# Mutations in a minibinder against nucleoside 2-deoxyribosyltransferase

The target was nucleoside 2-deoxyribosyltransferase from Betaproteobacteria.

Target sequence: MKRIYLAGPDVFFSDATERAKLHKQLVRDFGFKPLHPVDQEEIEASAIYHHNIRLLDQADAVLANITPFRGAEIDTGTAFEIGYAVAQGLPVFTYRSTADTVLDTVREHYSPVVLDPASQIWRDRNGALIEDFGLPSNLMVAISTEFVHGSFTDALIAAQDYFKAIG

Starting binder: GDDDDDGDSESIEGLEAKIEEMEAELAELLAEAHELEAKVGNDEEIWEEIHELIKVIKDLLAVLREVKEELEEAKAQ

Every judgment about binding came from a predicted interface, so structures and outcomes alike were computed rather than measured.

## Step 1: Ile54→Ala

Ile54→Ala made the design less likely to bind, by the model. In the parent, the best design so far, Ile54 on the binder's second helix lay against target Leu26 and Phe30. The variant could not be placed reliably on the target, probably because alanine was too short to cover this hydrophobic pair.

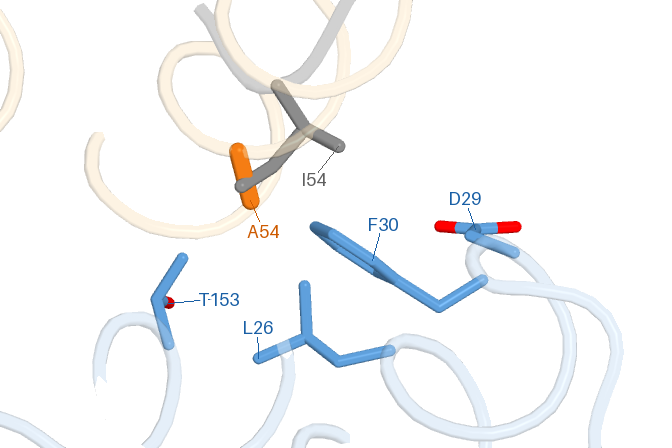
Ile54→Ala beside target Leu26, Asp29 and Phe30, with the old side chain gray, the new one orange and target residues blue. In every panel, a dashed line is a polar contact in that particular model; only those that persist from model to model count as bonds in the text.

## Step 2: Lys55→Arg/Lys58→Ala/Leu61→Ile

Lys55→Arg/Lys58→Ala/Leu61→Ile, all in the second helix, gave a large predicted loss. Binder Lys58 had hydrogen-bonded to the backbone of target Asp29 and rested on Phe30, while binder Leu61 had met target Ile157. Lys55 had no consistent partner. The variant's placement was uncertain, and this step alone could not separate the three mutations.

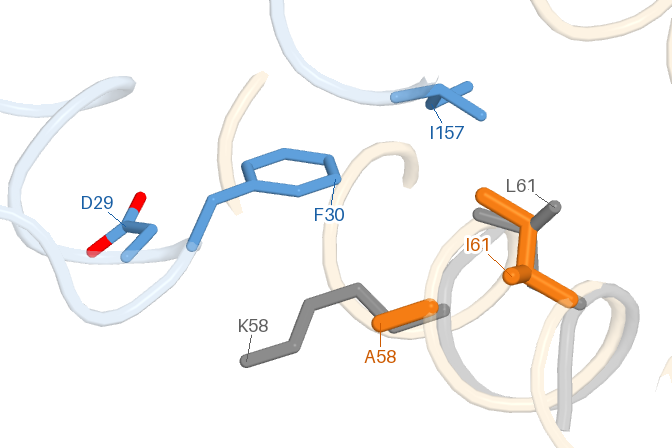
Leu61→Ile and Lys58→Ala overlaid on the parent's pose, near target Asp29, Phe30 and Ile157.

## Step 3: His34→Arg/Lys55→Arg

With His34→Arg/Lys55→Arg, the modelled interaction got weaker. His34, on the binder's first helix, had touched target Ser151, whereas Lys55 had made no lasting contact. That hinted at position 34 as the cause, but neither mutation was tested alone, and no dependable complex showed where the arginines went.

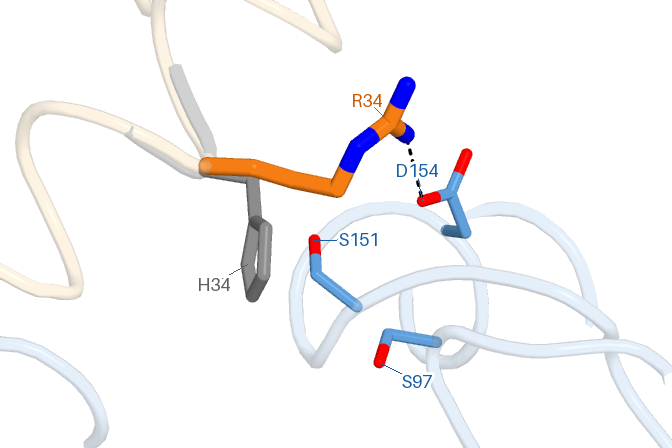
His34→Arg with target Ser97, Ser151 and Asp154.

## Step 4: Leu30→Ala/Leu61→Ala

The model rated Leu30→Ala/Leu61→Ala far less likely to bind. These leucines, one on each binder helix, had converged on target Ile157, and Leu30 had also reached target Thr153 and Asp154. Trimming both presumably hollowed out a shared hydrophobic patch, although the variant gave no trustworthy arrangement to inspect.

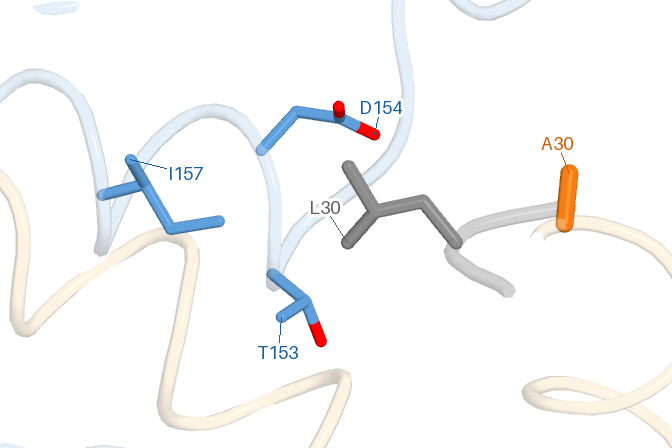
Leu30→Ala overlaid on the parent's pose, facing target Thr153, Asp154 and Ile157.

## Step 5: Leu30→Asn/His34→Arg

A large predicted loss followed Leu30→Asn/His34→Arg. The first helix gave up both the leucine beside target Ile157 and the histidine beside target Ser151, and the binder's position became unclear. Asparagine, similar to leucine in size but polar, may have suited Ile157 poorly, though its effect was not isolated.

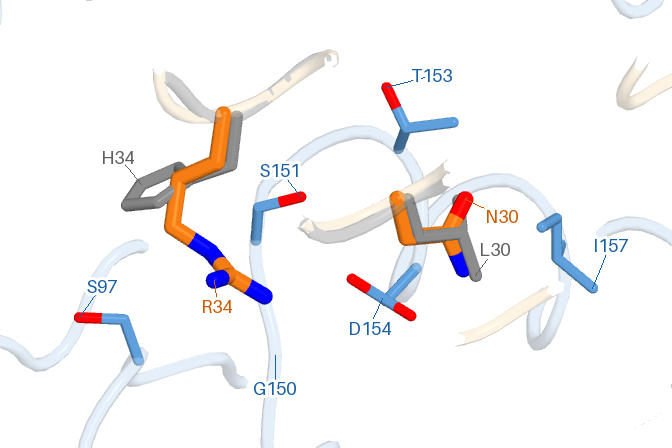
Leu30→Asn/His34→Arg overlaid on the parent's pose, near target Ser151, Thr153, Asp154 and Ile157.

## Step 6: Lys58→Ala

Lys58→Ala alone made the modelled interaction much weaker and left the docking unresolved. The binder's lysine had offered an amino group to the backbone of target Asp29 and a hydrocarbon stem to Phe30. Alanine could supply neither, which may also have accounted for much of the result in step 2.

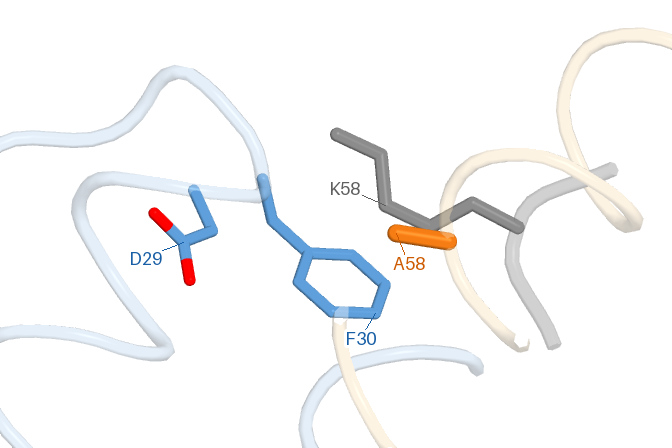
Lys58→Ala next to target Asp29 and Phe30.

## Step 7: Trp47→Glu

Trp47→Glu left the design far less likely to bind, by the model. From the binder's second helix, the broad tryptophan ring had covered target Lys21, Leu22 and Gln25. No reliable complex emerged with the smaller, charged glutamate, suggesting that this parent depended on that coverage.

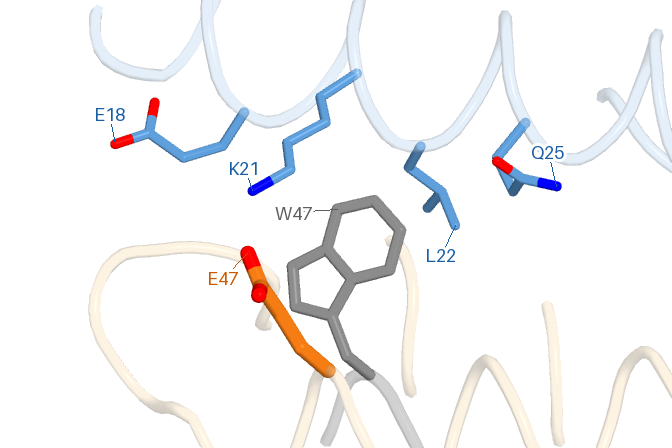
Trp47→Glu opposite target Glu18, Lys21, Leu22 and Gln25.

## Step 8: Ile50→Phe

Ile50→Phe brought a predicted gain, and the variant became the parent. Isoleucine at this second-helix position had contacted only target Leu22, while phenylalanine reached both Leu22 and Leu26. The larger ring apparently extended the hydrophobic contact across neighboring turns of the target helix.

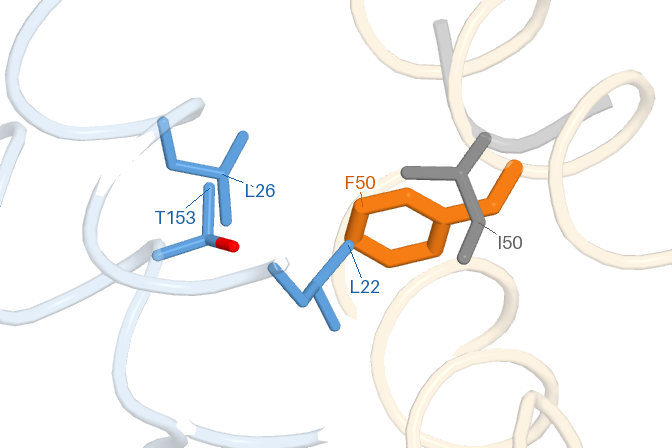
Ile50→Phe with target Leu22, Leu26 and Thr153.

## Step 9: His34→Arg/Gly41→Ile/Lys55→Arg

The modelled interaction got stronger with His34→Arg/Gly41→Ile/Lys55→Arg, and all three were carried forward. In the binder's loop, Gly41 had only grazed target Glu18, but isoleucine lay against Asp15, Arg19 and Leu22. Binder Arg34 exchanged histidine's contacts with target Ser97 and Ser151 for a salt bridge to Asp154. Arg55 found no regular partner.

Nearby, binder Glu37 traded a salt bridge with target Arg19 for hydrogen bonds to Ser151 and Thr153. Binder Val40 gained contact with target Leu22, while binder Leu30 eased away from target Thr153 and Asp154. Since the two arginines had given a predicted loss in step 3, Ile41 was the likeliest contributor, but that earlier parent also lacked Phe50, so the credit remained uncertain.

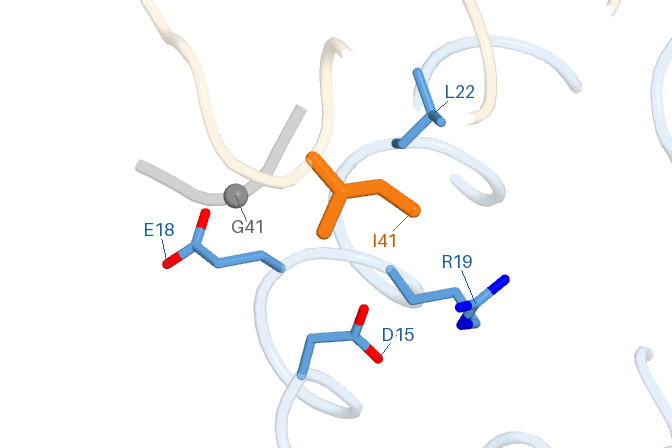
Gly41→Ile among target Asp15, Glu18, Arg19 and Leu22.

## Step 10: Glu37→Phe/Lys58→Leu

Glu37→Phe/Lys58→Leu produced a large predicted loss. On the first helix, Phe37 leaned on target Arg19, Leu22 and His23 in place of glutamate's hydrogen bonds to Ser151 and Thr153. Binder Leu58 still touched target Asp29 and Phe30, but without the backbone hydrogen bond.

Other contacts appeared, including a hydrogen bond from binder His51 to target Asp29, while binder Phe50 and Ile54 parted from target Leu22 and Phe30, respectively. The added nonpolar surface seemingly could not repay the lost bonds and disturbed packing.

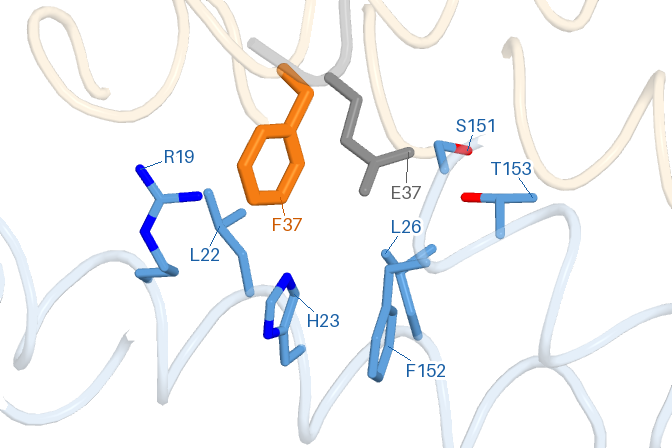
Glu37→Phe near target Arg19, Leu22, His23, Ser151 and Thr153.

## Step 11: Glu37→Arg

By the model, Glu37→Arg was far less likely to bind than the parent. Glutamate had accepted hydrogen bonds from target Ser151 and Thr153, a role the longer, positive arginine could not fill. Repulsion from target Arg19 was also possible, but the variant's geometry was too uncertain to tell.

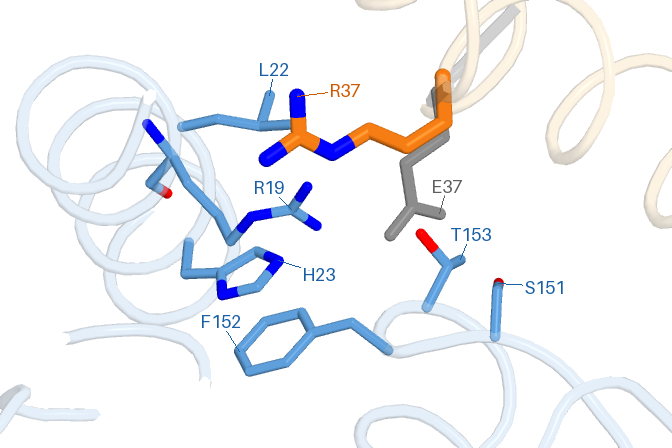
Glu37→Arg overlaid on the parent's pose, beside target Arg19, Ser151 and Thr153.

## Step 12: Ile54→Ser

Ile54→Ser greatly weakened the modelled interaction. Serine kept contact with target Leu26 but no longer reached Phe30. Elsewhere, binder Val40 moved from target Leu22 to Asp15, and binder Glu37 and Lys39 gained backbone hydrogen bonds with target Arg19. As in step 1, a small side chain seemed a poor match for the hydrophobic surface facing position 54.

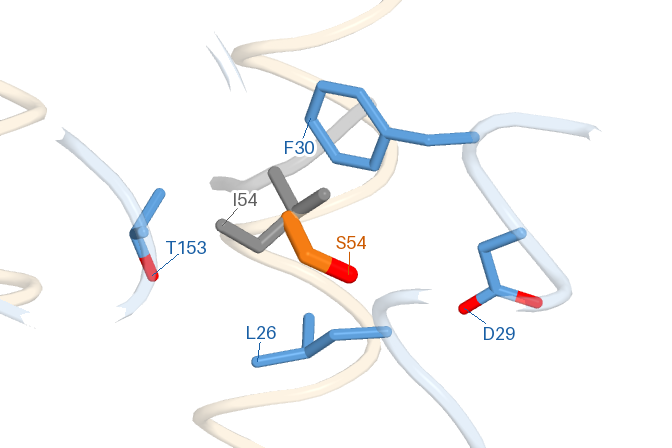
Ile54→Ser facing target Leu26, Asp29 and Phe30.

## Step 13: Glu37→Tyr

For Glu37→Tyr, the predicted loss was large, and no clear binding mode emerged. Despite its hydroxyl, the bulky tyrosine probably could not reproduce the carboxylate's hydrogen bonds to target Ser151 and Thr153.

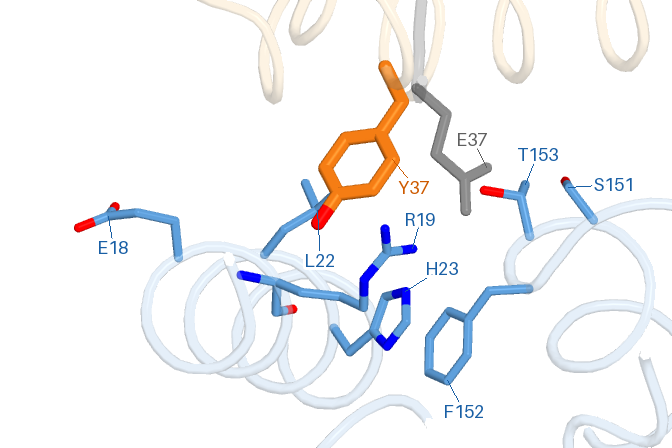
Glu37→Tyr overlaid on the parent's pose, near target Arg19, His23, Ser151 and Thr153.

## Step 14: Arg34→Gln/Glu37→Ala

Arg34→Gln/Glu37→Ala made binding much less likely in the model. Neutral glutamine could not keep the salt bridge to target Asp154, and alanine had no polar group for Ser151 and Thr153. The complex was poorly defined and the two effects inseparable, but the result fitted a need for these polar links from the first helix.

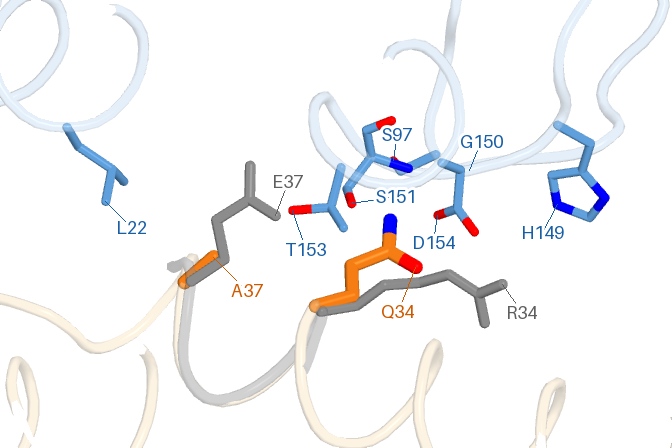
Arg34→Gln/Glu37→Ala overlaid on the parent's pose, with target Ser151, Thr153 and Asp154.

## Step 15: Leu30→Tyr/Val40→Glu

The modelled interaction became far weaker with Leu30→Tyr/Val40→Glu, both in the first helix. Leu30 had only brushed target Thr153, Asp154 and Ile157, and binder Val40 had sat against target Leu22. Tyrosine may have crowded its site, or glutamate may have put a charge against the leucine. Without a credible placement, neither explanation could be checked.

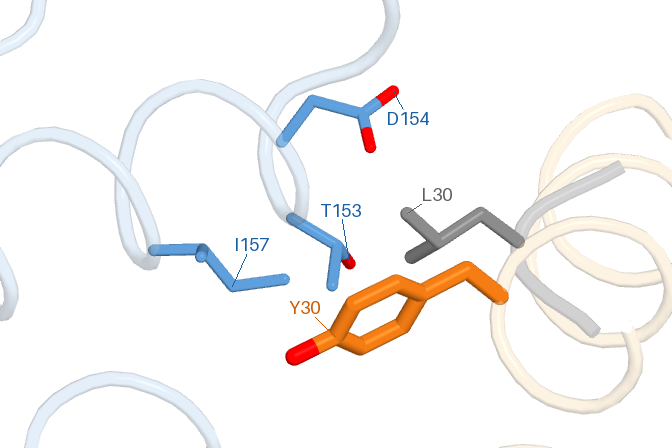
Leu30→Tyr opposite target Thr153, Asp154 and Ile157.

## Step 16: Trp47→Glu/Arg65→Trp

Trp47→Glu/Arg65→Trp made the design more likely to bind, by the model, and both second-helix mutations were kept. Arg65 had formed a hydrogen bond with target Gln160 and a salt bridge with Asp161, but had also held its positive charge close to target Lys164. Trp65 simply rested against that lysine, plausibly relieving the repulsion.

Binder Glu47 made no persistent contact, and binder Ile54 lost touch with target Phe30. Trp47→Glu alone had caused a large predicted loss in step 7. By now, however, Trp47 touched only target Leu22, and the addition of binder Phe50 and Ile41 may have made it dispensable. Neither mutation was tested separately on this parent.

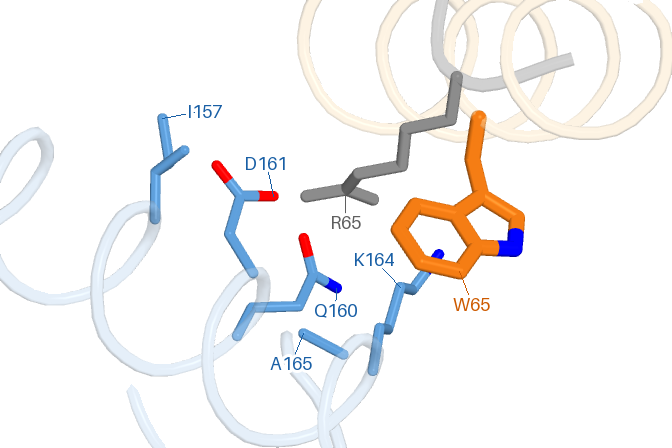
Arg65→Trp alongside target Gln160, Asp161 and Lys164.

## Step 17: His51→Arg/Trp65→Met

His51→Arg/Trp65→Met led to a large predicted loss. His51, on the second helix, had skimmed target Leu22 and Asp29, whereas arginine met Gln25 and formed a salt bridge with Asp29. Binder Met65 still touched target Lys164. Binder Ile54 regained target Phe30, while binder Leu30 lost target Ile157. These contacts did not readily explain so large a change.

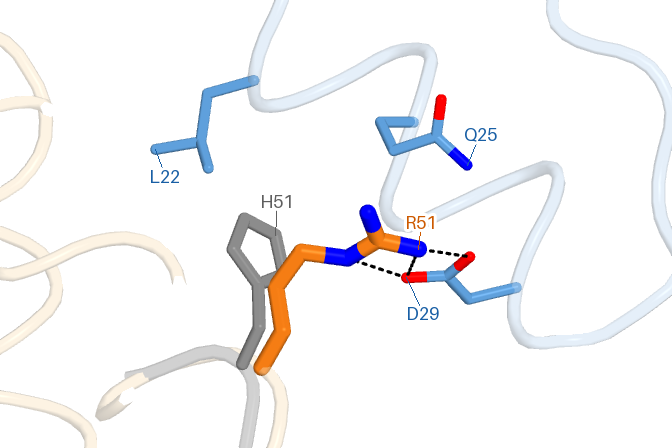
His51→Arg with target Leu22, Gln25 and Asp29.

## Step 18: Ile54→Ala

On this parent, Ile54→Ala made the modelled interaction much weaker. Isoleucine had pressed against target Leu26, but alanine scarcely reached Leu26, Asp29 or Phe30. Binder His51 picked up contacts with target Gln25, Leu26 and Asp29, while binder Lys58 lost its hydrogen bond to the Asp29 backbone. Bulk at position 54 may therefore have supported the neighboring contacts as well as its own.

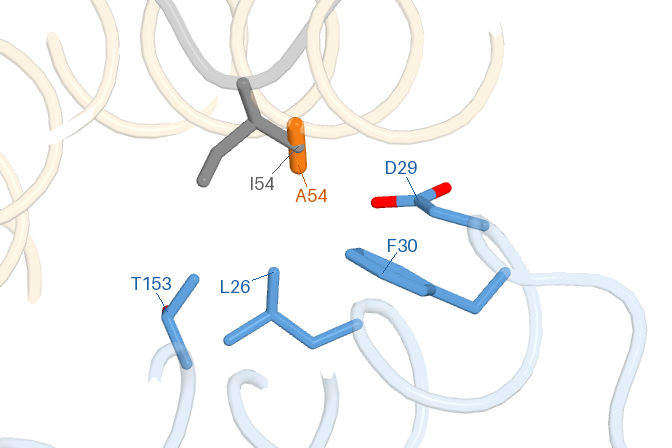
Ile54→Ala near target Leu26, Asp29, Phe30 and Thr153.

## The final design and what the target wanted

The best design came from step 16 and was, by the model, far more likely to bind than the start. It carried His34→Arg/Gly41→Ile/Trp47→Glu/Ile50→Phe/Lys55→Arg/Arg65→Trp.

Final binder: GDDDDDGDSESIEGLEAKIEEMEAELAELLAEARELEAKVINDEEIEEEFHELIRVIKDLLAVLWEVKEELEEAKAQ

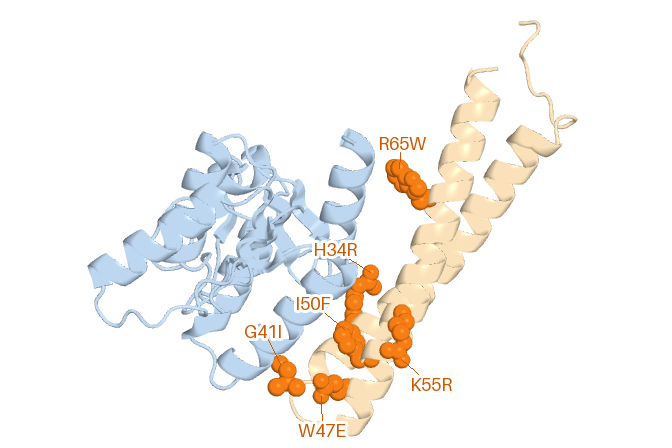
The whole final complex, with the target pale blue, the binder pale orange and side chains that differ from the start as orange spheres.

The predictions favored substantial hydrophobic side chains along target Leu22 and Leu26, supplied by binder Val40, Phe50 and Ile54. Binder Ile41 extended this surface to target Asp15, Glu18 and Arg19. On the other target helix, Ile157 was covered by binder Leu30 and Leu61, and target Lys164 by the uncharged ring of binder Trp65.

The favored polar links joined binder Glu37 to target Ser151 and Thr153, and binder Lys58 to the backbone of target Asp29. Binder Arg34 paired with target Asp154, although its benefit was never isolated.

The predictions argued against shrinking binder positions 54 or 58 and against replacing Glu37, with less direct evidence against changing Leu30. Removing Trp47 was tolerated only alongside other mutations, and an extra salt bridge did not guarantee a predicted gain.